# Nanobody variants against a Bartonella lipoprotein

The starting design was a 122-residue nanobody (VHH) modelled against a lipoprotein from Bartonella, where it lay across a mostly helical surface and an adjoining loop.

Target sequence: MKKIIITTLLLCTAIVTAGCEKTYSVAEFKKDKKLMEEWNAKCGFAGTAKNCENLRLAQLELQKEYEANAEERIKRHNENMRKAKEEFFAEMEAEHKRRQAEIKKLKAEEKAKEQAEREAKERAEQNQNNN

Starting nanobody: QVQLVESGGGLVQAGGSLRLSCAASGRTSGRLTMAWFRRAPGKEREFVAAINLLVGLTYYTDSVKGRFTISRDHAKNTVSLQMNSLRPEDTAVYYCAAGRLISSRPERYGSWGQGTRVTVSA

The predicted pose of the binder on its target:
């Protein structure tokens, strides 16, 4: 027990004089921008301490999450645009067909009206002759 | 697809200051890093500073630490380089670059401005 305690104290003492600081997890860095800024200043471009490695991993994970969300949003947007385009062209085609049917109906009504007028005129002439 | 335009270069005496700006336009999606590089006469482009636009962390080459500050304006989609305590050795054409990841290597950046000249006289 005393040997274990002495060994532990010596290792901790040596680590303390060499900057024995709390090691933060990647998750802790991702949640705390001030912590990221503080350690970025200590690490610089090439720092090799464990917190510097974890800081870089935190940045990479945040970037991967951002890129994955962006890819999913783009995919969903493209699918929505495809569906909207299909609906737009289908509505235009249906409107065109409705207009053509209406024109055809009006032409048929006009033709039937002209025929009825012609037949009525012919009946009036026959009645006039029979009398 | 990103268009970058630098401004703010000029002639200044040693010890003076300049502020460079880089305006980004066009498709900026996926461009999470803005960086400044410089090219002195007869030399290759060298890394000066960069900023991660997602988290706001900044990076500097050793020779400019404490003198240069990179920052961004979210509303204007611009990145600035405040250069203080300028030295004749800082004389170069300064380029703005945009890319996906922070790097000191110019080939890792996909978009570049045309550059702005900074001359520091003794």
């Amino acid at each position: 027990m005393k040997k274990i305690i002495i060994t532990t104290l010596l290792l901790c003492t040596a680590i303390v004089t060499a900057g024995c600081e709390k090691t933060y997890s990647v998750a802790e860095f991702k949640k705390d921008k001030k912590l990221m800024e503080e350690w970025n200043a200590k690490c610089g471009f090439a720092g090799t301490a464990k917190n510097c490695e974890n800081l870089r991993l935190a940045q990479l994970e945040l970037q991967k999450e951002y890129e994955a969300n962006a890819e999913e949003r783009i995919k969903r947007h493209n699918e929505n645009m495809r569906k909207a385009k299909e609906e737009f062209f289908a509505e235009m085609e249906a409107e065109h067909k409705r207009r053509q049917a209406e024109i055809k109906k009006l032409k048929a009504e006009e033709k039937a009206k002209e025929q009825a007028e012609r037949e009525a005129k012919e009946r009036a002439e026959q009645n006039q002759n029979n009398n | 697809q990103v268009q970058l335009v630098e401004s703010g270069g000029g002639l200044v005496q040693a010890g003076g200051s300049l502020r460079l700006s880089c305006a980004a336009s066009g498709r900026t999606s996926g461009r999470l890093t803005m960086a400044w590089f410089r090219r002195a006469p007869g030399k290759e482009r060298e890394f000066v500073a960069a900023i991660n636009l997602l988290v706001g962390l900044t990076y500097y080459t050793d020779s400019v630490k404490g003198r240069f500050t990179i920052s961004r304006d979210h509303a204007k989609n611009t990145v600035s380089l405040q250069m203080n305590s300028l030295r004749p050795e800082d004389t170069a054409v300064y380029y703005c670059a945009a890319g996906r990841l922070i790097s000191s290597r110019p080939e890792r950046y996909g978009s570049w401005g045309q550059g702005t000249r900074v001359t520091v006289s003794a």

Residues are numbered sequentially along each chain, without an antibody numbering scheme. In the binder's CDR2, L54 rested on target L62, Q63 and Y66, and L57 on target M36, E37, N40 and Q59. The backbone of binder T58 hydrogen-bonded to target N40, while binder Y59 lay against target N40 and F45 and hydrogen-bonded to target Q59.

The target's loop residue F45 also met the binder's framework F47 and CDR3 residues I102 and S104. Binder R100 engaged target Q63 and E67, and L32 in CDR1 touched target Q63 and Y66.

All structures and effects described here are model predictions, untested by experiment. Each candidate was built on, and compared with, the best design up to that point, called the incumbent.

## 1. L57I and S104I

Together, L57I and S104I had a strongly negative predicted effect. Binder L57 had covered target M36, E37, N40 and Q59, and S104 had touched target F45, but this candidate could not be placed reliably on the target. Isoleucine branches close to the backbone and may have fitted poorly at either site; neither replacement could be blamed alone. Both were dropped.

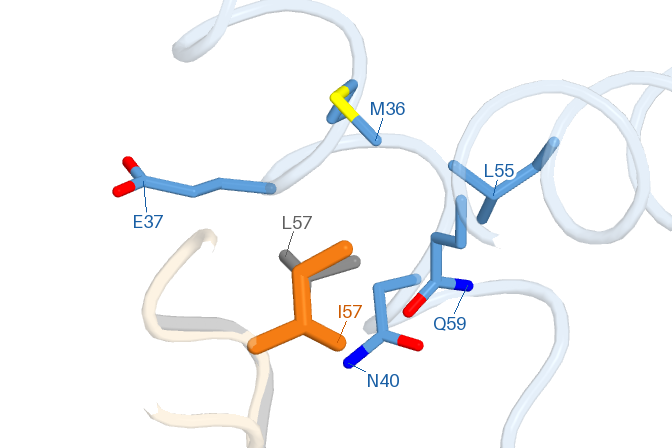
L57I laid onto the earlier pose, with the old side chain gray, the new one orange and target M36, E37, N40, L55 and Q59 blue. These views use one predicted model apiece and draw its polar contacts as dashes; the description keeps to bonds found in a majority of the models.

## 2. I102P

The predicted effect of I102P in CDR3 was positive, and this candidate became the incumbent. Proline lay against target F45, as isoleucine had, while the pose shifted and binder L54 lost its contact with target Q63. Proline restricts the backbone and sits well against aromatic rings, so it may have held CDR3 in a shape suited to F45.

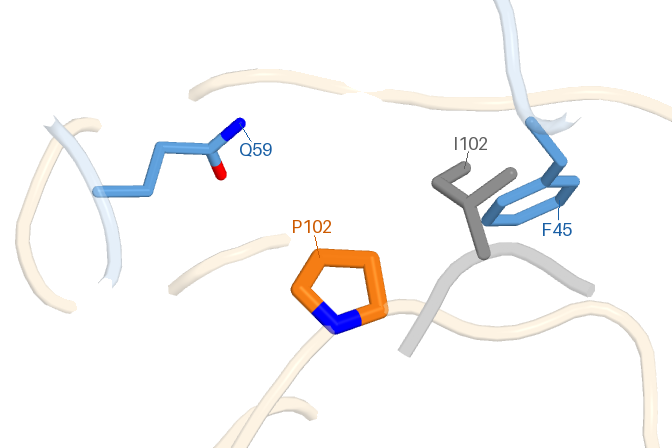
I102P with target F45 and Q59.

## 3. S29L and R31L

Pairing S29L with R31L in CDR1 was neutral in the prediction. Binder S29 had only grazed target Y66, whereas L29 settled against target I74; position 31 had no consistent partner either way. The new hydrophobic contact brought no evident net gain, and the incumbent stayed.

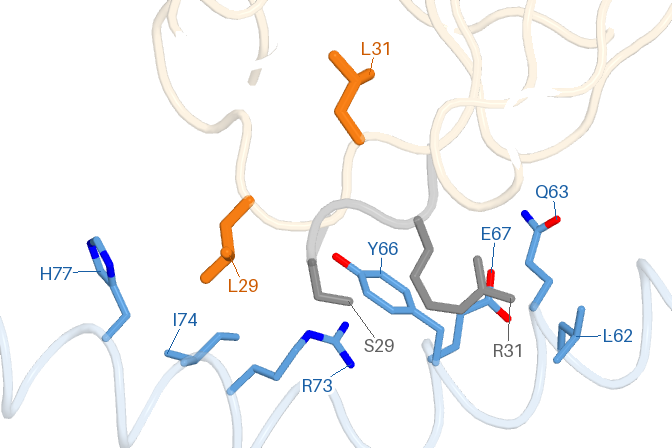
S29L and R31L with nearby target residues, including Y66 and I74.

## 4. L32F

L32F left the prediction essentially unchanged and was not kept. In the incumbent's pose, this CDR1 leucine had no stable hold on the target, and the larger phenylalanine found none either. Elsewhere, binder L54 regained target Q63 while binder P102 lost target F45, changes that may have offset each other.

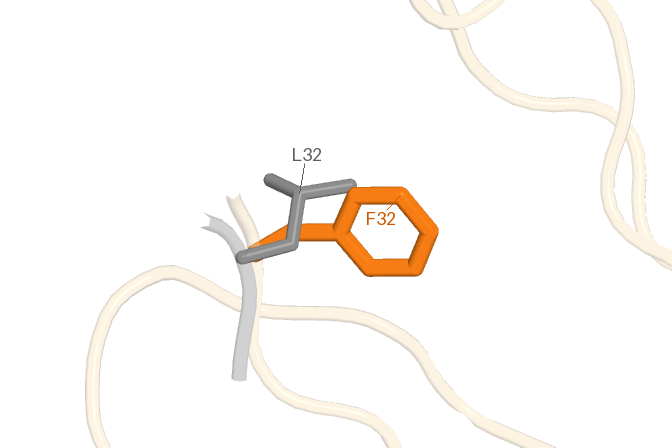
L32F, with no target residue close enough to be drawn.

## 5. Y59R

For Y59R in CDR2, the predicted effect was strongly negative. The incumbent's tyrosine had hydrogen-bonded to target N40 and Q59 and leaned on N40 and F45; with arginine, no dependable pose emerged. A flexible, charged side chain probably could not reproduce the flat ring and well-placed hydroxyl. Tyrosine was retained.

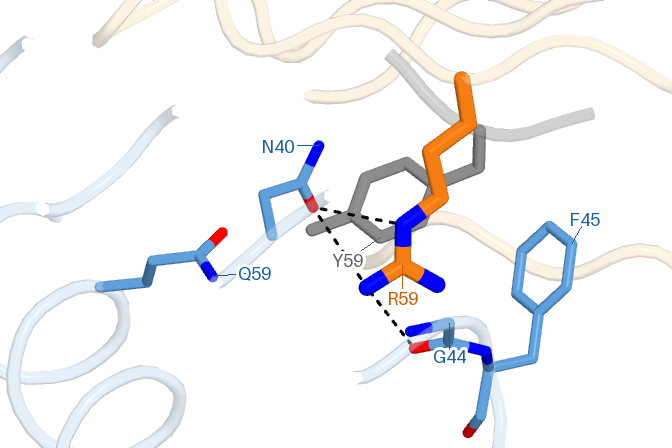
Binder Y59R with target N40, G44, F45 and Q59.

## 6. R31K

The conservative replacement R31K had a neutral predicted effect. Although the pose moved, neither positively charged side chain kept in touch with the target from this CDR1 position. The incumbent was unchanged.

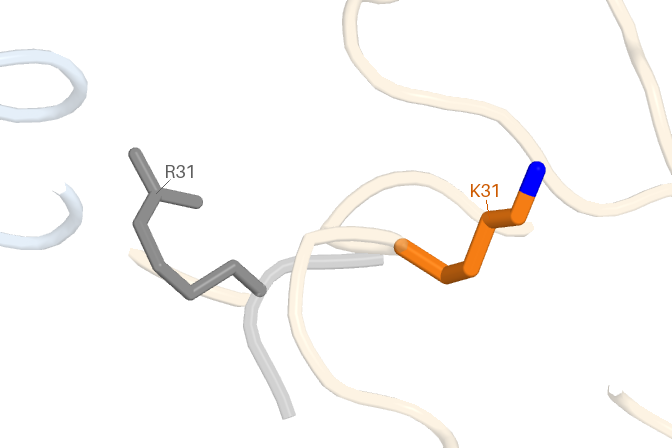
R31K with the old binder laid onto the new pose and no target residue within drawing range.

## 7. R31E

Reversing the charge with R31E made no appreciable predicted difference, and arginine stayed. Glutamate likewise found no lasting target partner, which suggested that the charge at binder position 31 mattered little to the interface.

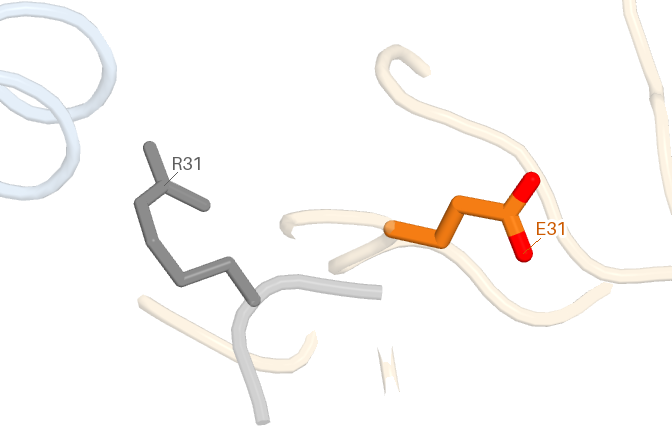
R31E with the old binder superposed on the new pose and no target residue near enough to show.

## 8. L101R and S104P

The CDR3 replacements L101R and S104P had a positive predicted effect, and both were carried forward. Their partners stayed the same: target Q63 for position 101 and target F45 for position 104. Arginine may have suited the polar glutamine better than leucine did, and proline may have stiffened the loop beside the aromatic ring. This candidate alone could not separate their contributions.

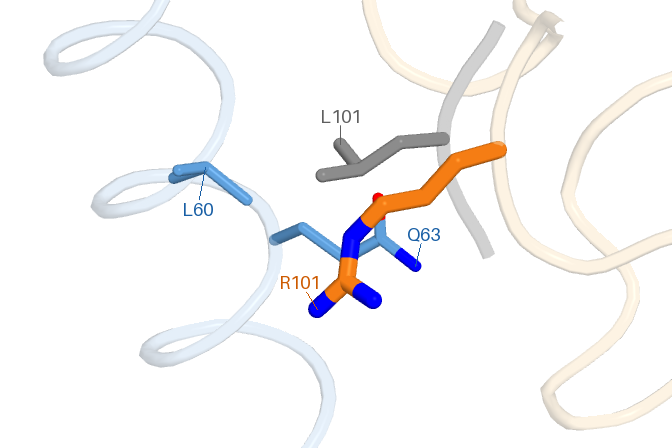
L101R with target L60 and Q63.

## 9. R101H

With R101H, the predicted effect was neutral. Arginine had rested against target Q63, and histidine hydrogen-bonded to it instead. The two polar side chains appeared to serve about equally well, and the incumbent kept arginine.

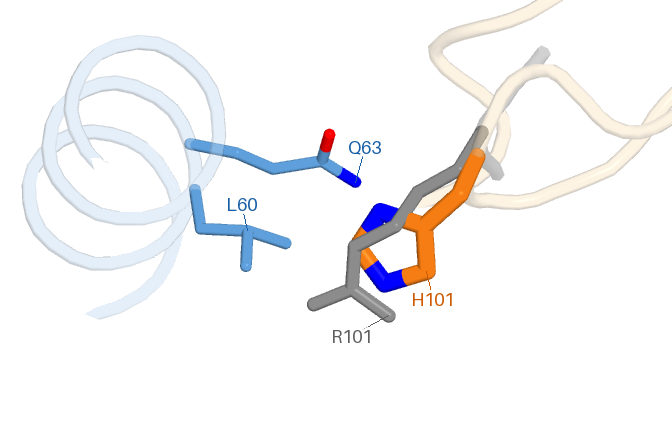
R101H with target L60 and Q63.

## 10. T33G

T33G in CDR1 produced a positive predicted effect and joined the incumbent. Neither threonine nor glycine made a persistent target contact, but binder N52 in CDR2 gained a hydrogen bond to target Q59. The benefit was presumably indirect: removing the side chain may have given neighbouring residues the room or flexibility to form that bond.

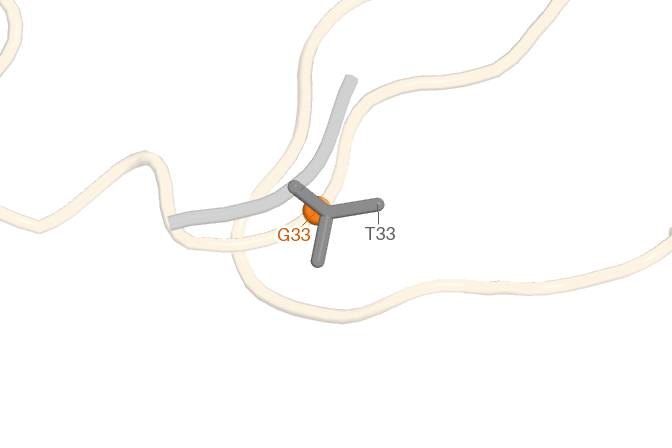
T33G, with no target residue close enough to appear.

## 11. Y59L

Y59L was strongly negative in the prediction and was set aside. Leucine preserved the tyrosine's packing against target N40, G44 and F45, but lost its hydrogen bonds to target N40 and Q59. Binder P102 also came away from target F45. Hydrophobic contact alone seemed insufficient between these two target amides.

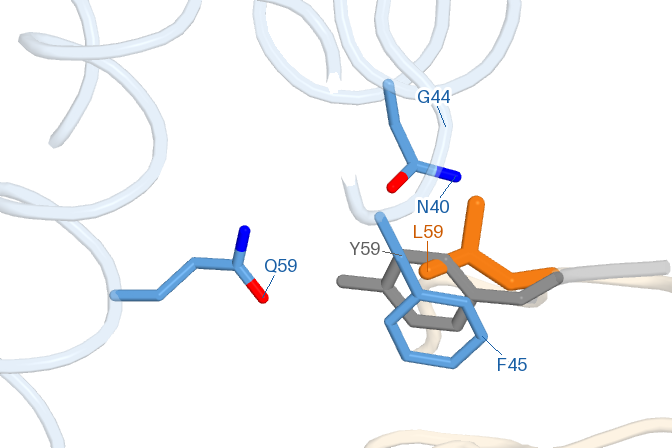
Binder Y59L with target N40, G44, F45 and Q59.

## 12. Y59V

The predicted effect of Y59V was negative, so tyrosine remained. Valine still touched target G44 and F45, but no longer reached N40 and made neither hydrogen bond. This again pointed to the value of the tyrosine's polar contacts. Why the smaller valine cost less than leucine was not clear from the contacts.

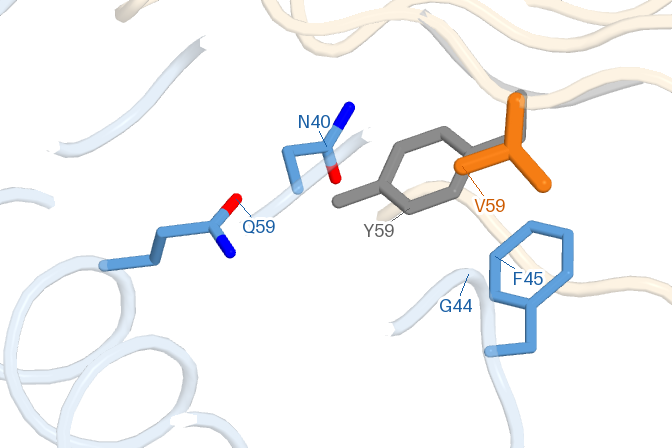
Binder Y59V with target N40, G44, F45 and Q59.

## 13. L57G

Removing a CDR2 side chain with L57G had a large negative predicted effect. Leucine had spanned target M36, E37, N40 and Q59, and without it the model settled on no convincing arrangement. Its bulk probably covered the methionine and the nonpolar parts of the neighbouring residues, and glycine may also have loosened the loop. The incumbent kept leucine.

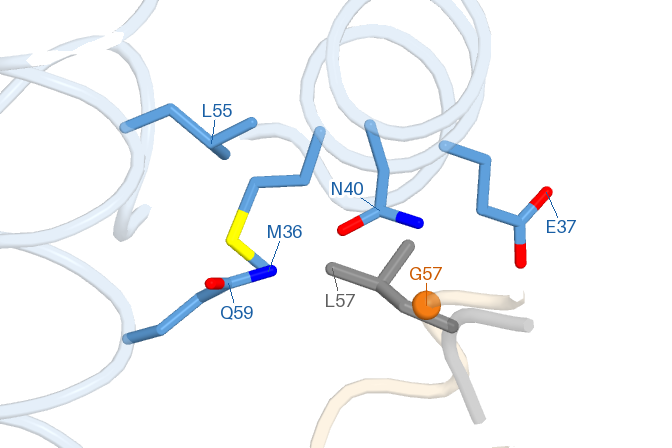
L57G with target M36, E37, N40, L55 and Q59.

## 14. P102L

P102L came out strongly negative in the prediction and was discarded. Both residues lay against target F45, so the contacts did not explain the loss. Since proline had also outperformed isoleucine here, its compact ring or backbone restraint seemed more useful than hydrophobic bulk.

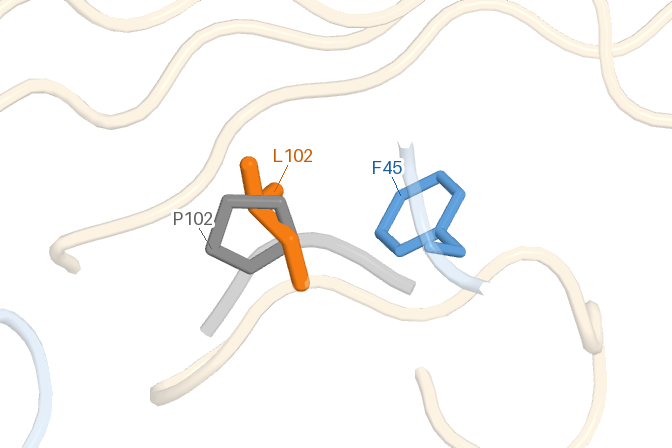
P102L with target F45.

## 15. R100N

In CDR3, R100N had a neutral predicted effect and was not adopted. Arginine had made a backbone hydrogen bond to target Q63 and a salt bridge with target E67; asparagine hydrogen-bonded to Q63 alone. The salt bridge appeared dispensable, as charge pairs exposed to water often are.

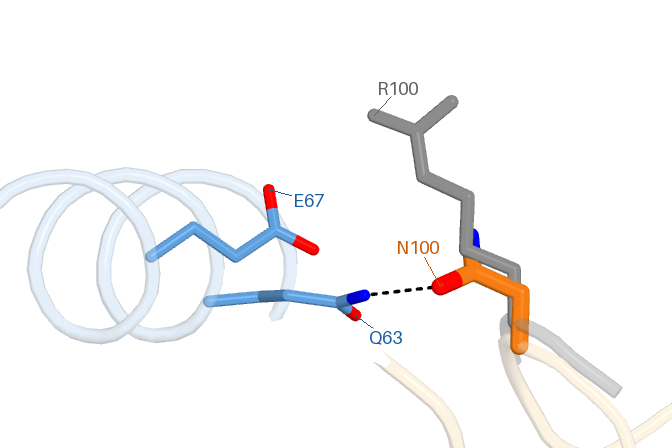
R100N with target Q63 and E67.

## 16. R101L

Restoring the original leucine through R101L gave a negative predicted effect, and arginine stayed. Either side chain rested on target Q63, so the contacts offered no direct explanation, though a preference for polarity would also fit the histidine result. Because binder P104 remained in place, this candidate showed that R101 contributed in its own right, while the separate value of S104P stayed unknown.

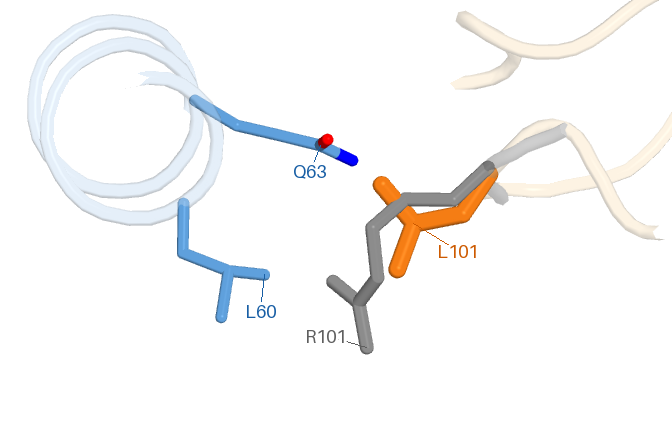
R101L with target L60 and Q63.

## The resulting design

The best design overall was candidate 10, carrying T33G, L101R, I102P and S104P. It was predicted to be far better than the start, with moderate confidence in its modelled interface. In that model, binder V55 also touched target M36, and binder L32 lay against target Y66 and Q63, as it had at the outset.

Final sequence: QVQLVESGGGLVQAGGSLRLSCAASGRTSGRLGMAWFRRAPGKEREFVAAINLLVGLTYYTDSVKGRFTISRDHAKNTVSLQMNSLRPEDTAVYYCAAGRRPSPRPERYGSWGQGTRVTVSA

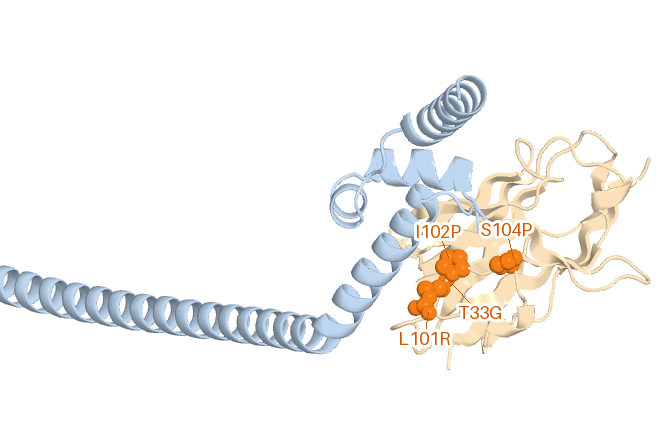
The whole final complex, with the target pale blue, the binder pale orange and the side chains that differ from the start as orange spheres.

## What this target wants from a binder

The predictions favored an interface carried by CDR2 and CDR3. In CDR2, they preferred leucine at binder position 57, covering the patch around target M36, and tyrosine at 59, combining ring packing on target F45 with hydrogen bonds to target N40 and Q59. Glycine at CDR1 position 33 appeared to support this region indirectly.

In CDR3, they favored proline at 102 against target F45 and a polar residue, arginine or histidine, at 101 beside target Q63. Proline at 104 was compatible with this arrangement, and position 100 accepted either arginine or asparagine. The replacements tried at binder positions 29, 31 and 32 offered little.

On these predictions, the changes to avoid in the binder were stripping the side chain from 57, exchanging the tyrosine at 59 for an aliphatic residue or arginine, placing leucine at 101 or 102, and introducing isoleucine at 57 and 104 together.